Side-chain edits in a nanobody designed against FKBP14

The target was the FKBP-type domain of mouse peptidyl-prolyl cis-trans isomerase FKBP14.

Target sequence: GDLMLVHYEGYLEKDGSLFHSTHKHNNGQPVWFTLGILEVLKGWDQGLKGMCVGEKRKLTVPPALGYGKEGKGKIPPESTLIFNIDLLEIR

Starting nanobody (VHH), numbered sequentially along the chain: EVQLVESGGGLVQPGGSLRLSCAASGFTFSNYNMGWFRQAPGQEREFVALITSIFGVEDYSDSAKGRFTISRDNAKNTVYLQMNSLKPEDTGVYFCAARRPYRGRRLAVGYDYWGQGTQVTVSS

In silico complex, binder last:
């Protein structure tokens, strides 16, 4: 239920390609979200539990906890995703 | 001034399809979760679908799941609702709505901005 502010980068595991970076694709601005209410990928809701301000965490998100067999946009079907996440603030 | 302008409503026979659009302005679209609600006369607004700003995570009411698809195009500041296999009970005014991410809510009470609505009528 915590409101979190993060910077992150996301990569496709298959070929290492970057599909999003808050530094590059969000005008250098971090993003807010609420943890644990399916506002983000299931892999984030599960993998970011207990994260502390100032912590950097790497998540590997299998398709079942990500975009599944359908994919979305730049994310092909059945993609495993790798995220580097930097937690800046909790409210 | 914030504006949400829905379009694409109309009269359609049962089993038909419609695609609704909602053009947004006056706020940073990419920072808002976007939703669709509907309202039949004499009833409260009913949640239909939500798409989040981060990752584009989709959430649907039981009645919409499997038939409707929400999507967004941040380059065009637009959210869409593709409605397939329409039924007479889908009739109502459809509203686009925007909310900032914050603690714990996906309900109508948490939405900051609302459009004026577009009429969808499903009848033979």
């Amino acid at each position: 239920g915590d409101l979190m502010l993060v910077h992150y980068e996301g990569y496709l595991e298959k070929d290492g390609s970057l599909f999003h970076s808050t530094h590059k694709h969000n005008n250098g601005q971090p993003v807010w979200f609420t943890l644990g209410i399916l506002e983000v990928l299931k892999g984030w809701d599960q993998g970011l539990k207990g994260m502390c301000v100032g912590e950097k965490r790497k998540l590997t998100v299998p398709p079942a906890l990500g975009y599944g067999k359908e994919g979305k946009g730049k994310i092909p079907p059945e993609s495993t995703l790798i995220f580097n996440i930097d937690l800046l603030e909790i409210r | 001034e914030v504006q949400l302008v829905e379009s694409g409503g109309g009269l359609v026979q049962p089993g038909g399809s419609l695609r609704l659009s909602c053009a947004a302005s006056g706020f940073t679209f990419s920072n808002y979760n976007m939703g669709w609600f509907r309202q039949a006369p004499g009833q409260e607004r009913e949640f239909v679908a939500l798409i989040t700003s981060i990752f584009g995570v989709e959430d649907y009411s039981d009645s919409a799941k499997g038939r409707f698809t929400i999507s967004r195009d941040n380059a065009k500041n637009t959210v869409y609702l593709q409605m397939n296999s329409l039924k007479p009970e889908d009739t109502g005014v459809y509203f686009c709505a925007a909310r900032r991410p914050y603690r714990g809510r996906r309900l109508a009470v948490g939405y900051d901005y609302w459009g004026q609505g577009t009429q969808v009528t499903v009848s033979s």

All structures and effects on binding were predicted from computed models of the complex, and none was measured.

(1) The first mutant carried R106W in CDR3 of the binder, where the arginine had made no consistent contact with the target. Binding under this edit was predicted to be preserved, and the starting design remained the baseline. The tryptophan lay against target residues I37 and E39 and formed a hydrogen bond to the I37 backbone, but these added contacts brought no evident advantage.

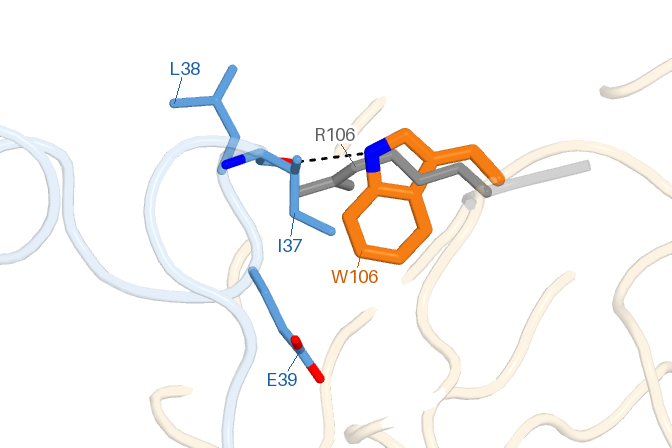
Close-up of R106W near target I37, L38 and E39, with the old side chain in gray, the new one in orange and target residues in blue. Only one of the repeated predictions is pictured each time, with dashes for its possible hydrogen bonds; the text goes by what most predictions agree on, which may be fewer bonds.

(2) E58Y replaced a CDR2 glutamate that formed a salt bridge with target K72. As modeled, the edit appeared to impair binding, and it was not kept. The mutant could not be placed on the target with confidence, so its contacts were unknown. Loss of the charge pair, which a neutral tyrosine cannot reproduce, was a plausible cause.

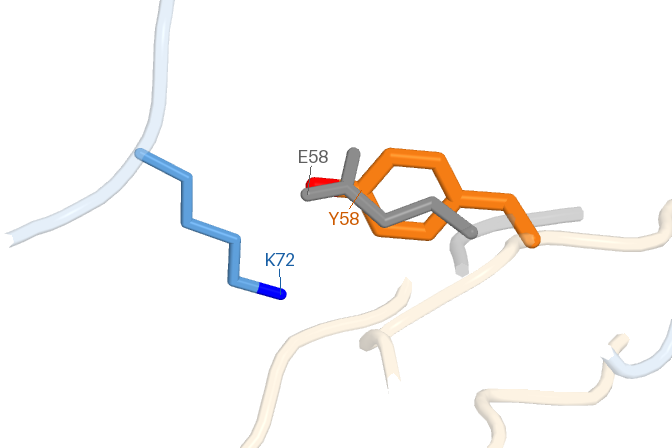
The E58Y edit is shown with target K72.

(3) N33D altered a CDR1 asparagine that was hydrogen-bonded to target E39. Taken alone, this mutant was predicted to bind less tightly than the baseline and was set aside. No reliable pose emerged. Aspartate resembles asparagine in shape but lacks its donor amide, and its negative charge probably repelled the target glutamate.

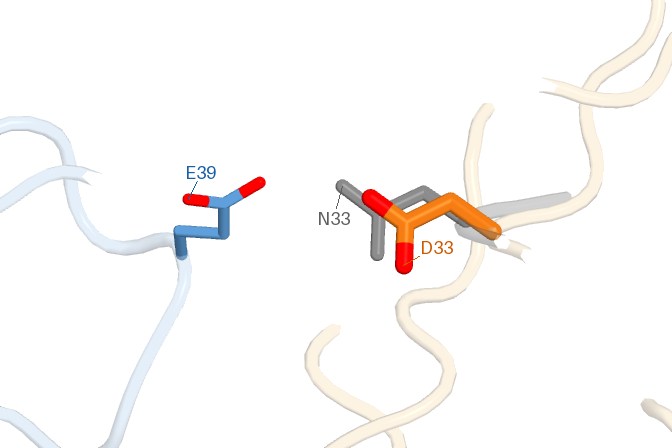
The N33D edit is shown with target E39.

(4) R103H changed a CDR3 arginine that donated a hydrogen bond to the backbone of target G1. Predicted binding was maintained, and the baseline stayed as it was. The histidine found no lasting partner on the target, which suggested that the original bond had contributed little.

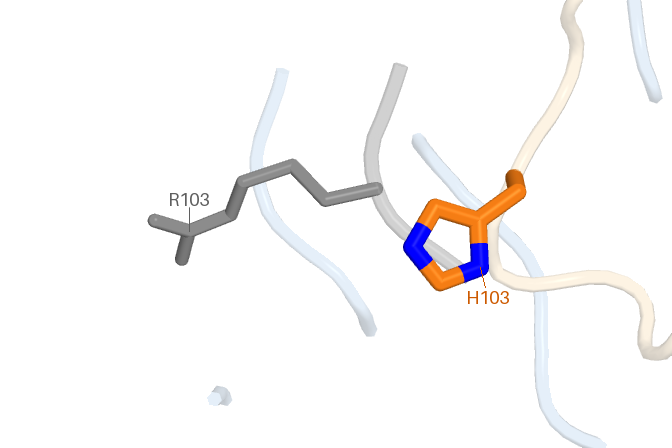
R103H is shown with the old binder laid onto the new pose and no target residue close enough to be drawn.

(5) Y102S removed a CDR3 aromatic ring that only grazed target T34 and I37. In the model, the edit appeared to leave binding unaffected, and the tyrosine was retained. The serine kept a marginal contact with T34. The ring was presumably too loosely engaged in this baseline for its loss to matter.

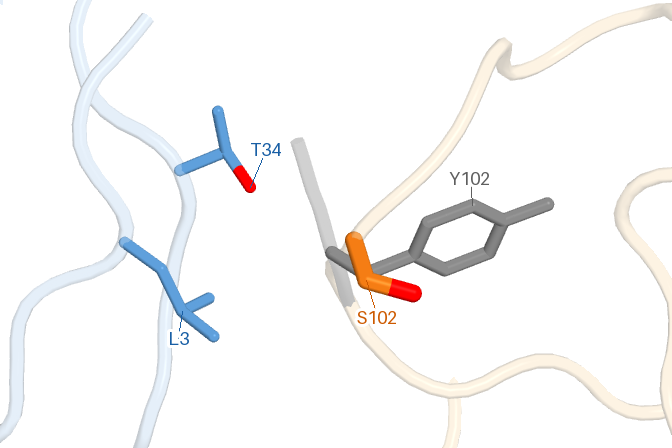
The Y102S edit is shown with target L3 and T34.

(6) F55L changed a CDR2 phenylalanine that sat among target Y8, V40, L41, W44 and F83, with its backbone hydrogen-bonded to target Y67. This mutant was predicted to bind more tightly and became the new baseline. Leucine met the same residues and kept the backbone bond, so the contacts alone did not explain the gain. A smaller, more flexible hydrophobic side chain may have fitted this largely aromatic pocket with less strain.

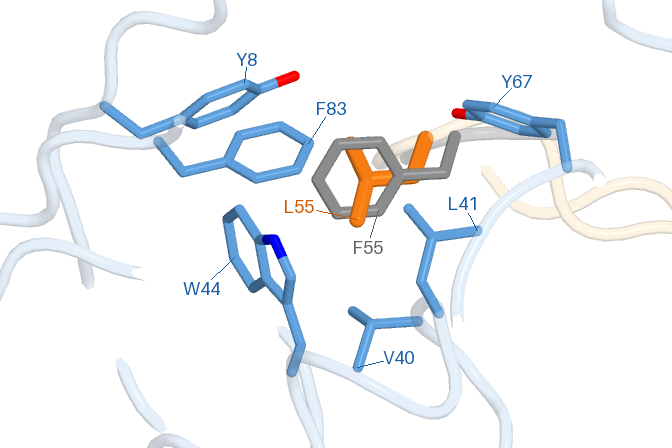
The F55L edit is shown with target Y8, V40, L41, W44, Y67 and F83.

(7) P101T replaced a CDR3 proline that, in the new baseline, rested against target E39. Predicted binding was greatly improved, and the edit was carried forward with F55L. The threonine itself made no steady contact with the target. However, binder I54 now reached target E39, while binder Y102 settled against target I37 and formed a hydrogen bond to the backbone of target L38. The benefit was probably indirect, with removal of the rigid proline ring allowing the loop to seat its neighboring tyrosine.

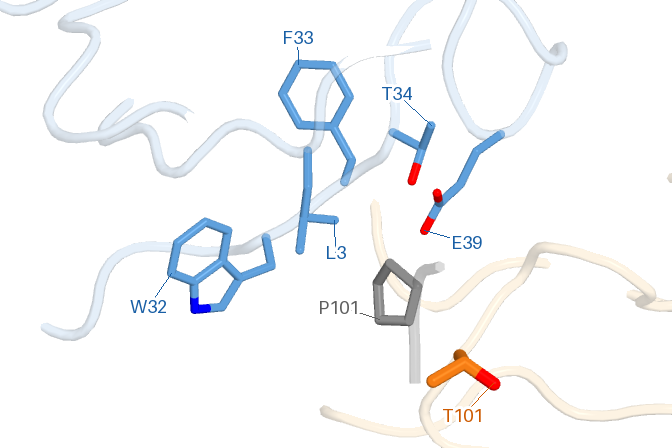
The P101T edit is shown with target L3, W32, F33, T34 and E39.

(8) L55F restored phenylalanine in CDR2, where leucine had contacted target Y8, V40, L41, W44 and F83. The modeled reversion appeared to impair binding, so leucine stayed. The ring kept those contacts and the backbone bond to target Y67, and it also leaned on Y67, but binder I54 lost contact with target Y8, V31 and E39. The bulkier residue seemed to fill the pocket at its neighbor's expense.

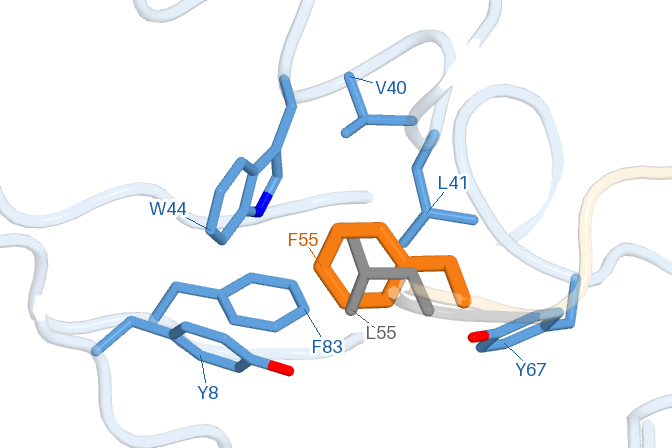
The L55F edit is shown with target Y8, V40, L41, W44, Y67 and F83.

(9) V109E introduced a negative charge at a CDR3 position with no persistent target contact. The mutant was expected to bind about as tightly as the baseline, which was left unchanged. The glutamate did not engage the target either, consistent with a position outside the interface.

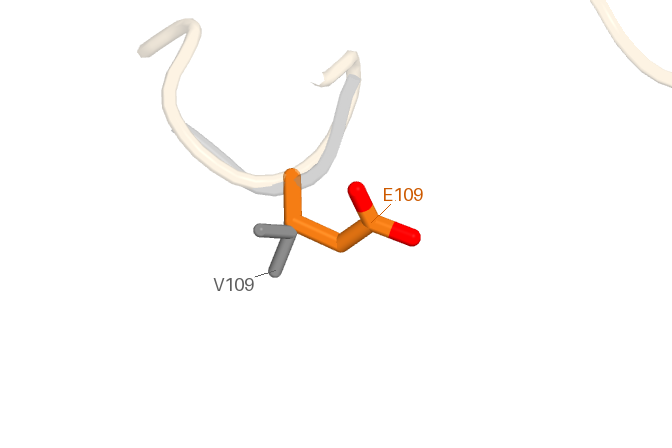
The V109E edit is shown with no target residue near enough to be drawn.

(10) I54L exchanged a CDR2 isoleucine for its isomer at a site touching target Y8, V31, F33, E39, V40 and W44. Computed binding was impaired, and the edit was dropped. Leucine no longer reached E39 or W44, and binder T52 lost its hydrogen bond to the target E39 backbone. Because the isomers match in size and are similarly hydrophobic, the difference probably lay in shape, with isoleucine branching closer to the main chain.

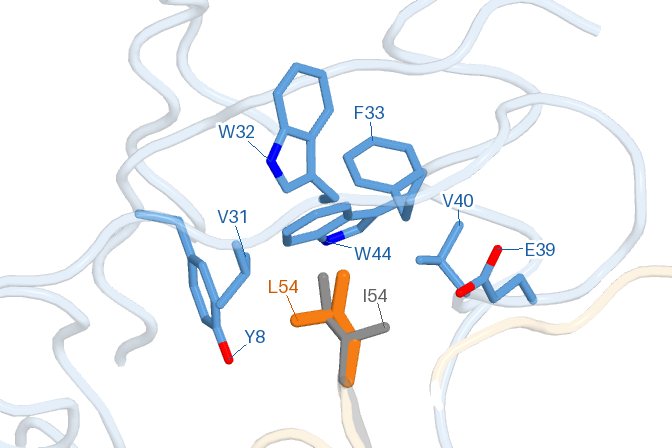
The I54L edit is shown with target Y8, V31, W32, F33, E39, V40 and W44.

(11) Y102F removed the hydroxyl from the CDR3 tyrosine, which now lay along target I37, L38 and E39 and was hydrogen-bonded to the L38 backbone. As modeled, the edit appeared to weaken binding and was not adopted. The ring kept its packing, but the hydrogen bond disappeared, as did the contact between binder I54 and target E39. This pointed to a role for the hydroxyl in fastening the ring to the target loop.

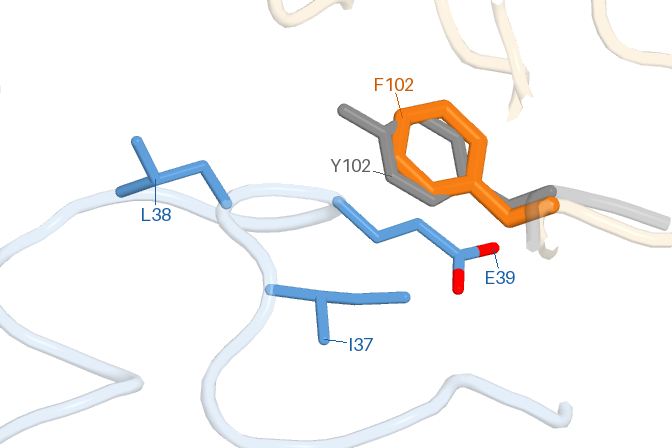
The Y102F edit is shown with target I37, L38 and E39.

(12) R103D reversed the charge of a CDR3 arginine that by now only brushed target G1, T34 and I37. The mutant was predicted to bind less tightly than the baseline and was discarded. Aspartate retained only a faint contact with I37, and such marginal changes did not explain the result. Since histidine had been tolerated in an earlier baseline, the added negative charge may have mattered more than the loss of arginine.

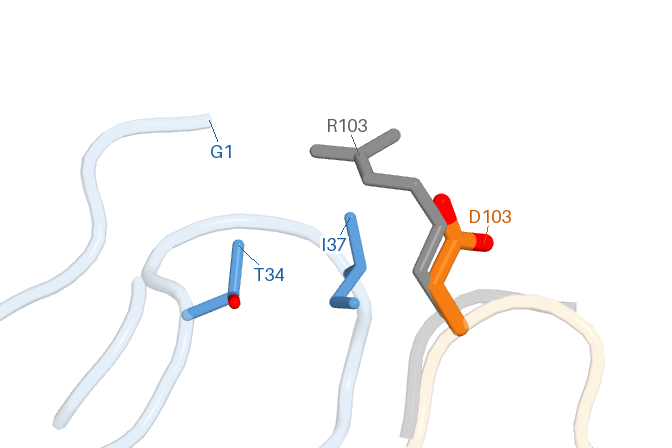
The R103D edit is shown with target G1, T34 and I37.

(13) T52I changed a CDR2 threonine that pressed against target E39 and was hydrogen-bonded to its backbone. Predicted binding was severely impaired, and threonine was retained. Isoleucine still touched E39 but had no hydroxyl with which to make the bond. Binder I54 also lost E39, and binder Y102 lost both its packing and its hydrogen bond with target L38. A new hydrogen bond between binder S30 and target N26 did not compensate. The small polar threonine probably helped to align both CDR2 and CDR3 on the target loop.

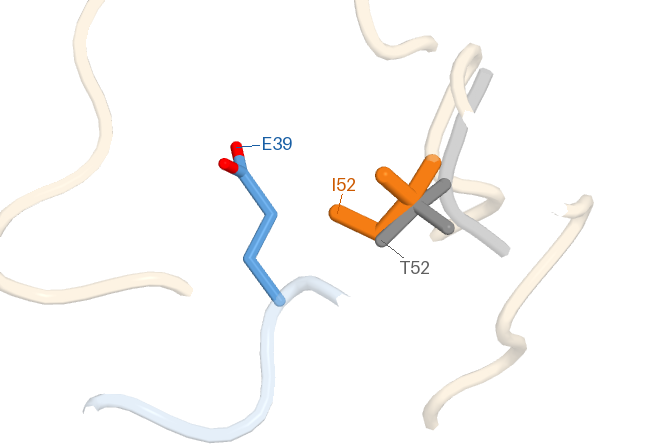
The T52I edit is shown with target E39.

(14) Y102L put an aliphatic side chain in place of the CDR3 tyrosine that spanned target I37, L38 and E39. In the model, the edit appeared to reduce binding, and the baseline stood. Leucine touched only E39, and the hydrogen bond to the L38 backbone came instead from binder R105. Hydrophobicity without the reach and hydroxyl of tyrosine was apparently insufficient.

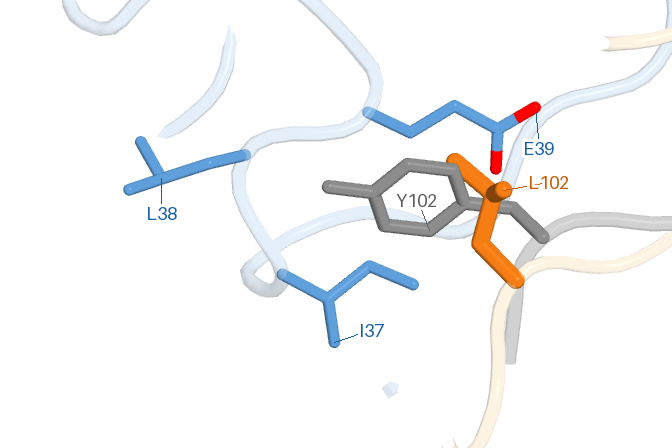
The Y102L edit is shown with target I37, L38 and E39.

(15) G56R added a long, basic side chain to a CDR2 glycine whose backbone was hydrogen-bonded to target K72. The mutant was predicted to bind about as tightly as the baseline and was not carried forward. Arginine kept the bond and also lay against K72. The tolerance probably reflected an interaction made through the main chain, which either residue could supply.

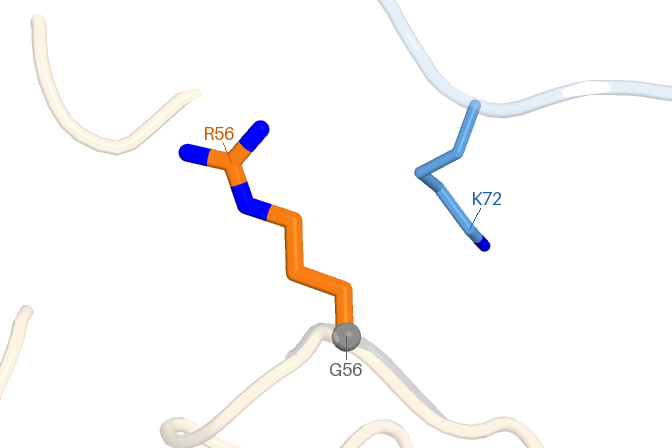
The G56R edit is shown with target K72.

(16) Y102N substituted a short amide for the CDR3 tyrosine that covered target I37, L38 and E39 and bonded to the L38 backbone. Computed binding was greatly weakened, and the edit was rejected. Like leucine, asparagine contacted only E39, while binder R105 bonded to the L38 backbone. The contacts did not distinguish these two mutants, but the larger penalty here may have come from giving up nonpolar surface as well as reach.

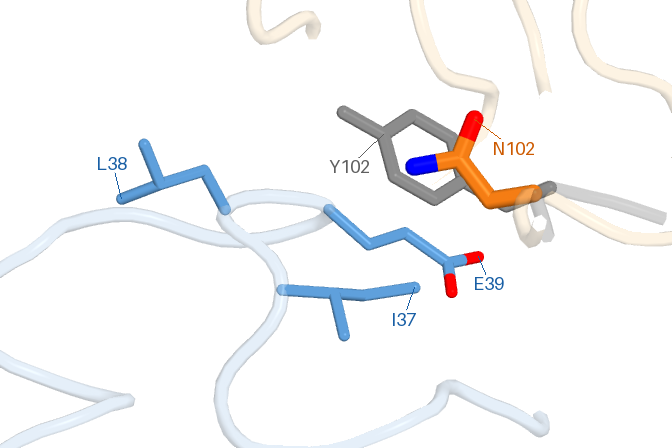
The Y102N edit is shown with target I37, L38 and E39.

(17) L55Y replaced the CDR2 leucine lodged among target Y8, V40, L41, W44 and F83. As modeled, the edit appeared to impair binding severely, and leucine was kept. The mutant's placement was too uncertain for contacts to be assigned. Phenylalanine had already fared worse than leucine, and tyrosine probably compounded that excess bulk by bringing a polar hydroxyl into a hydrophobic pocket.

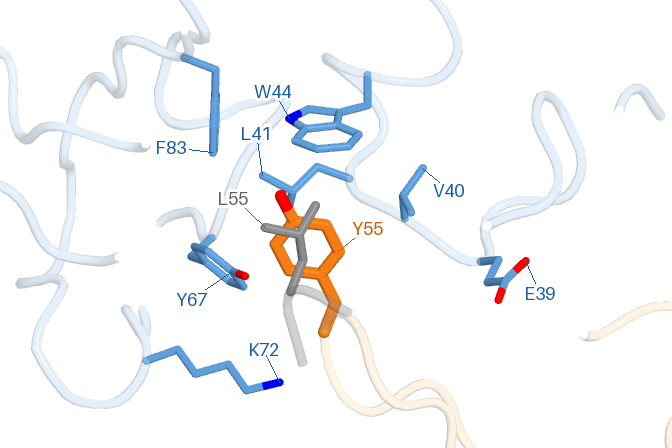
The L55Y edit is shown with target E39, V40, L41, W44, Y67, K72 and F83.

The best design overall combined F55L and P101T. It was predicted to bind far better than the starting nanobody, and its interface was modeled with confidence.

Final sequence: EVQLVESGGGLVQPGGSLRLSCAASGFTFSNYNMGWFRQAPGQEREFVALITSILGVEDYSDSAKGRFTISRDNAKNTVYLQMNSLKPEDTGVYFCAARRTYRGRRLAVGYDYWGQGTQVTVSS

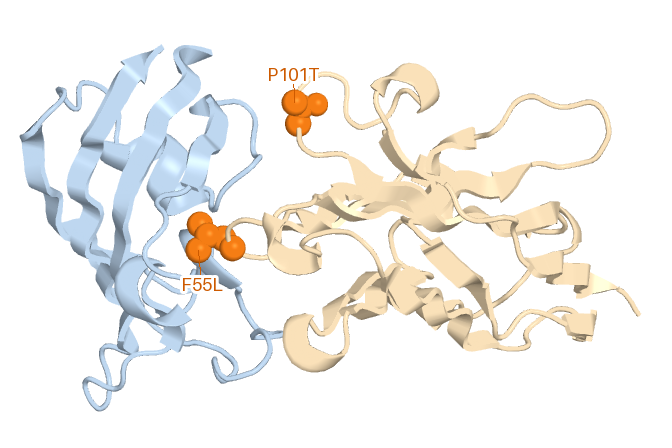
The whole final complex is shown with the target in pale blue, the binder in pale orange and the side chains that differ from the start as orange spheres.

Taken together, the predictions favored a binder that filled the target's hydrophobic pocket with closely fitted aliphatic side chains from CDR2. Isoleucine was preferred at position 54, against target Y8, V31, F33, V40 and W44, and leucine at position 55, extending to target L41 and F83. Binder V57 packed alongside them but was never varied.

Around this core, the predictions favored a small hydroxyl-bearing residue, T52, to bond with the target E39 backbone, an acidic E58 opposite target K72, and a neutral amide at binder position 33. In CDR3 they favored threonine over proline at position 101 and, in that setting, tyrosine at position 102, with its ring on target I37 to E39 and its hydroxyl bonded to the L38 backbone.

The changes to avoid, on these predictions, were aromatic bulk at binder position 55, altered branching at 54, a larger nonpolar residue at 52, aspartate at 33 or 103, loss of the charge pair at 58, and removal of the hydroxyl or ring from an engaged Y102. Extra contacts at positions 56 and 106 were tolerated but brought no predicted gain in binding.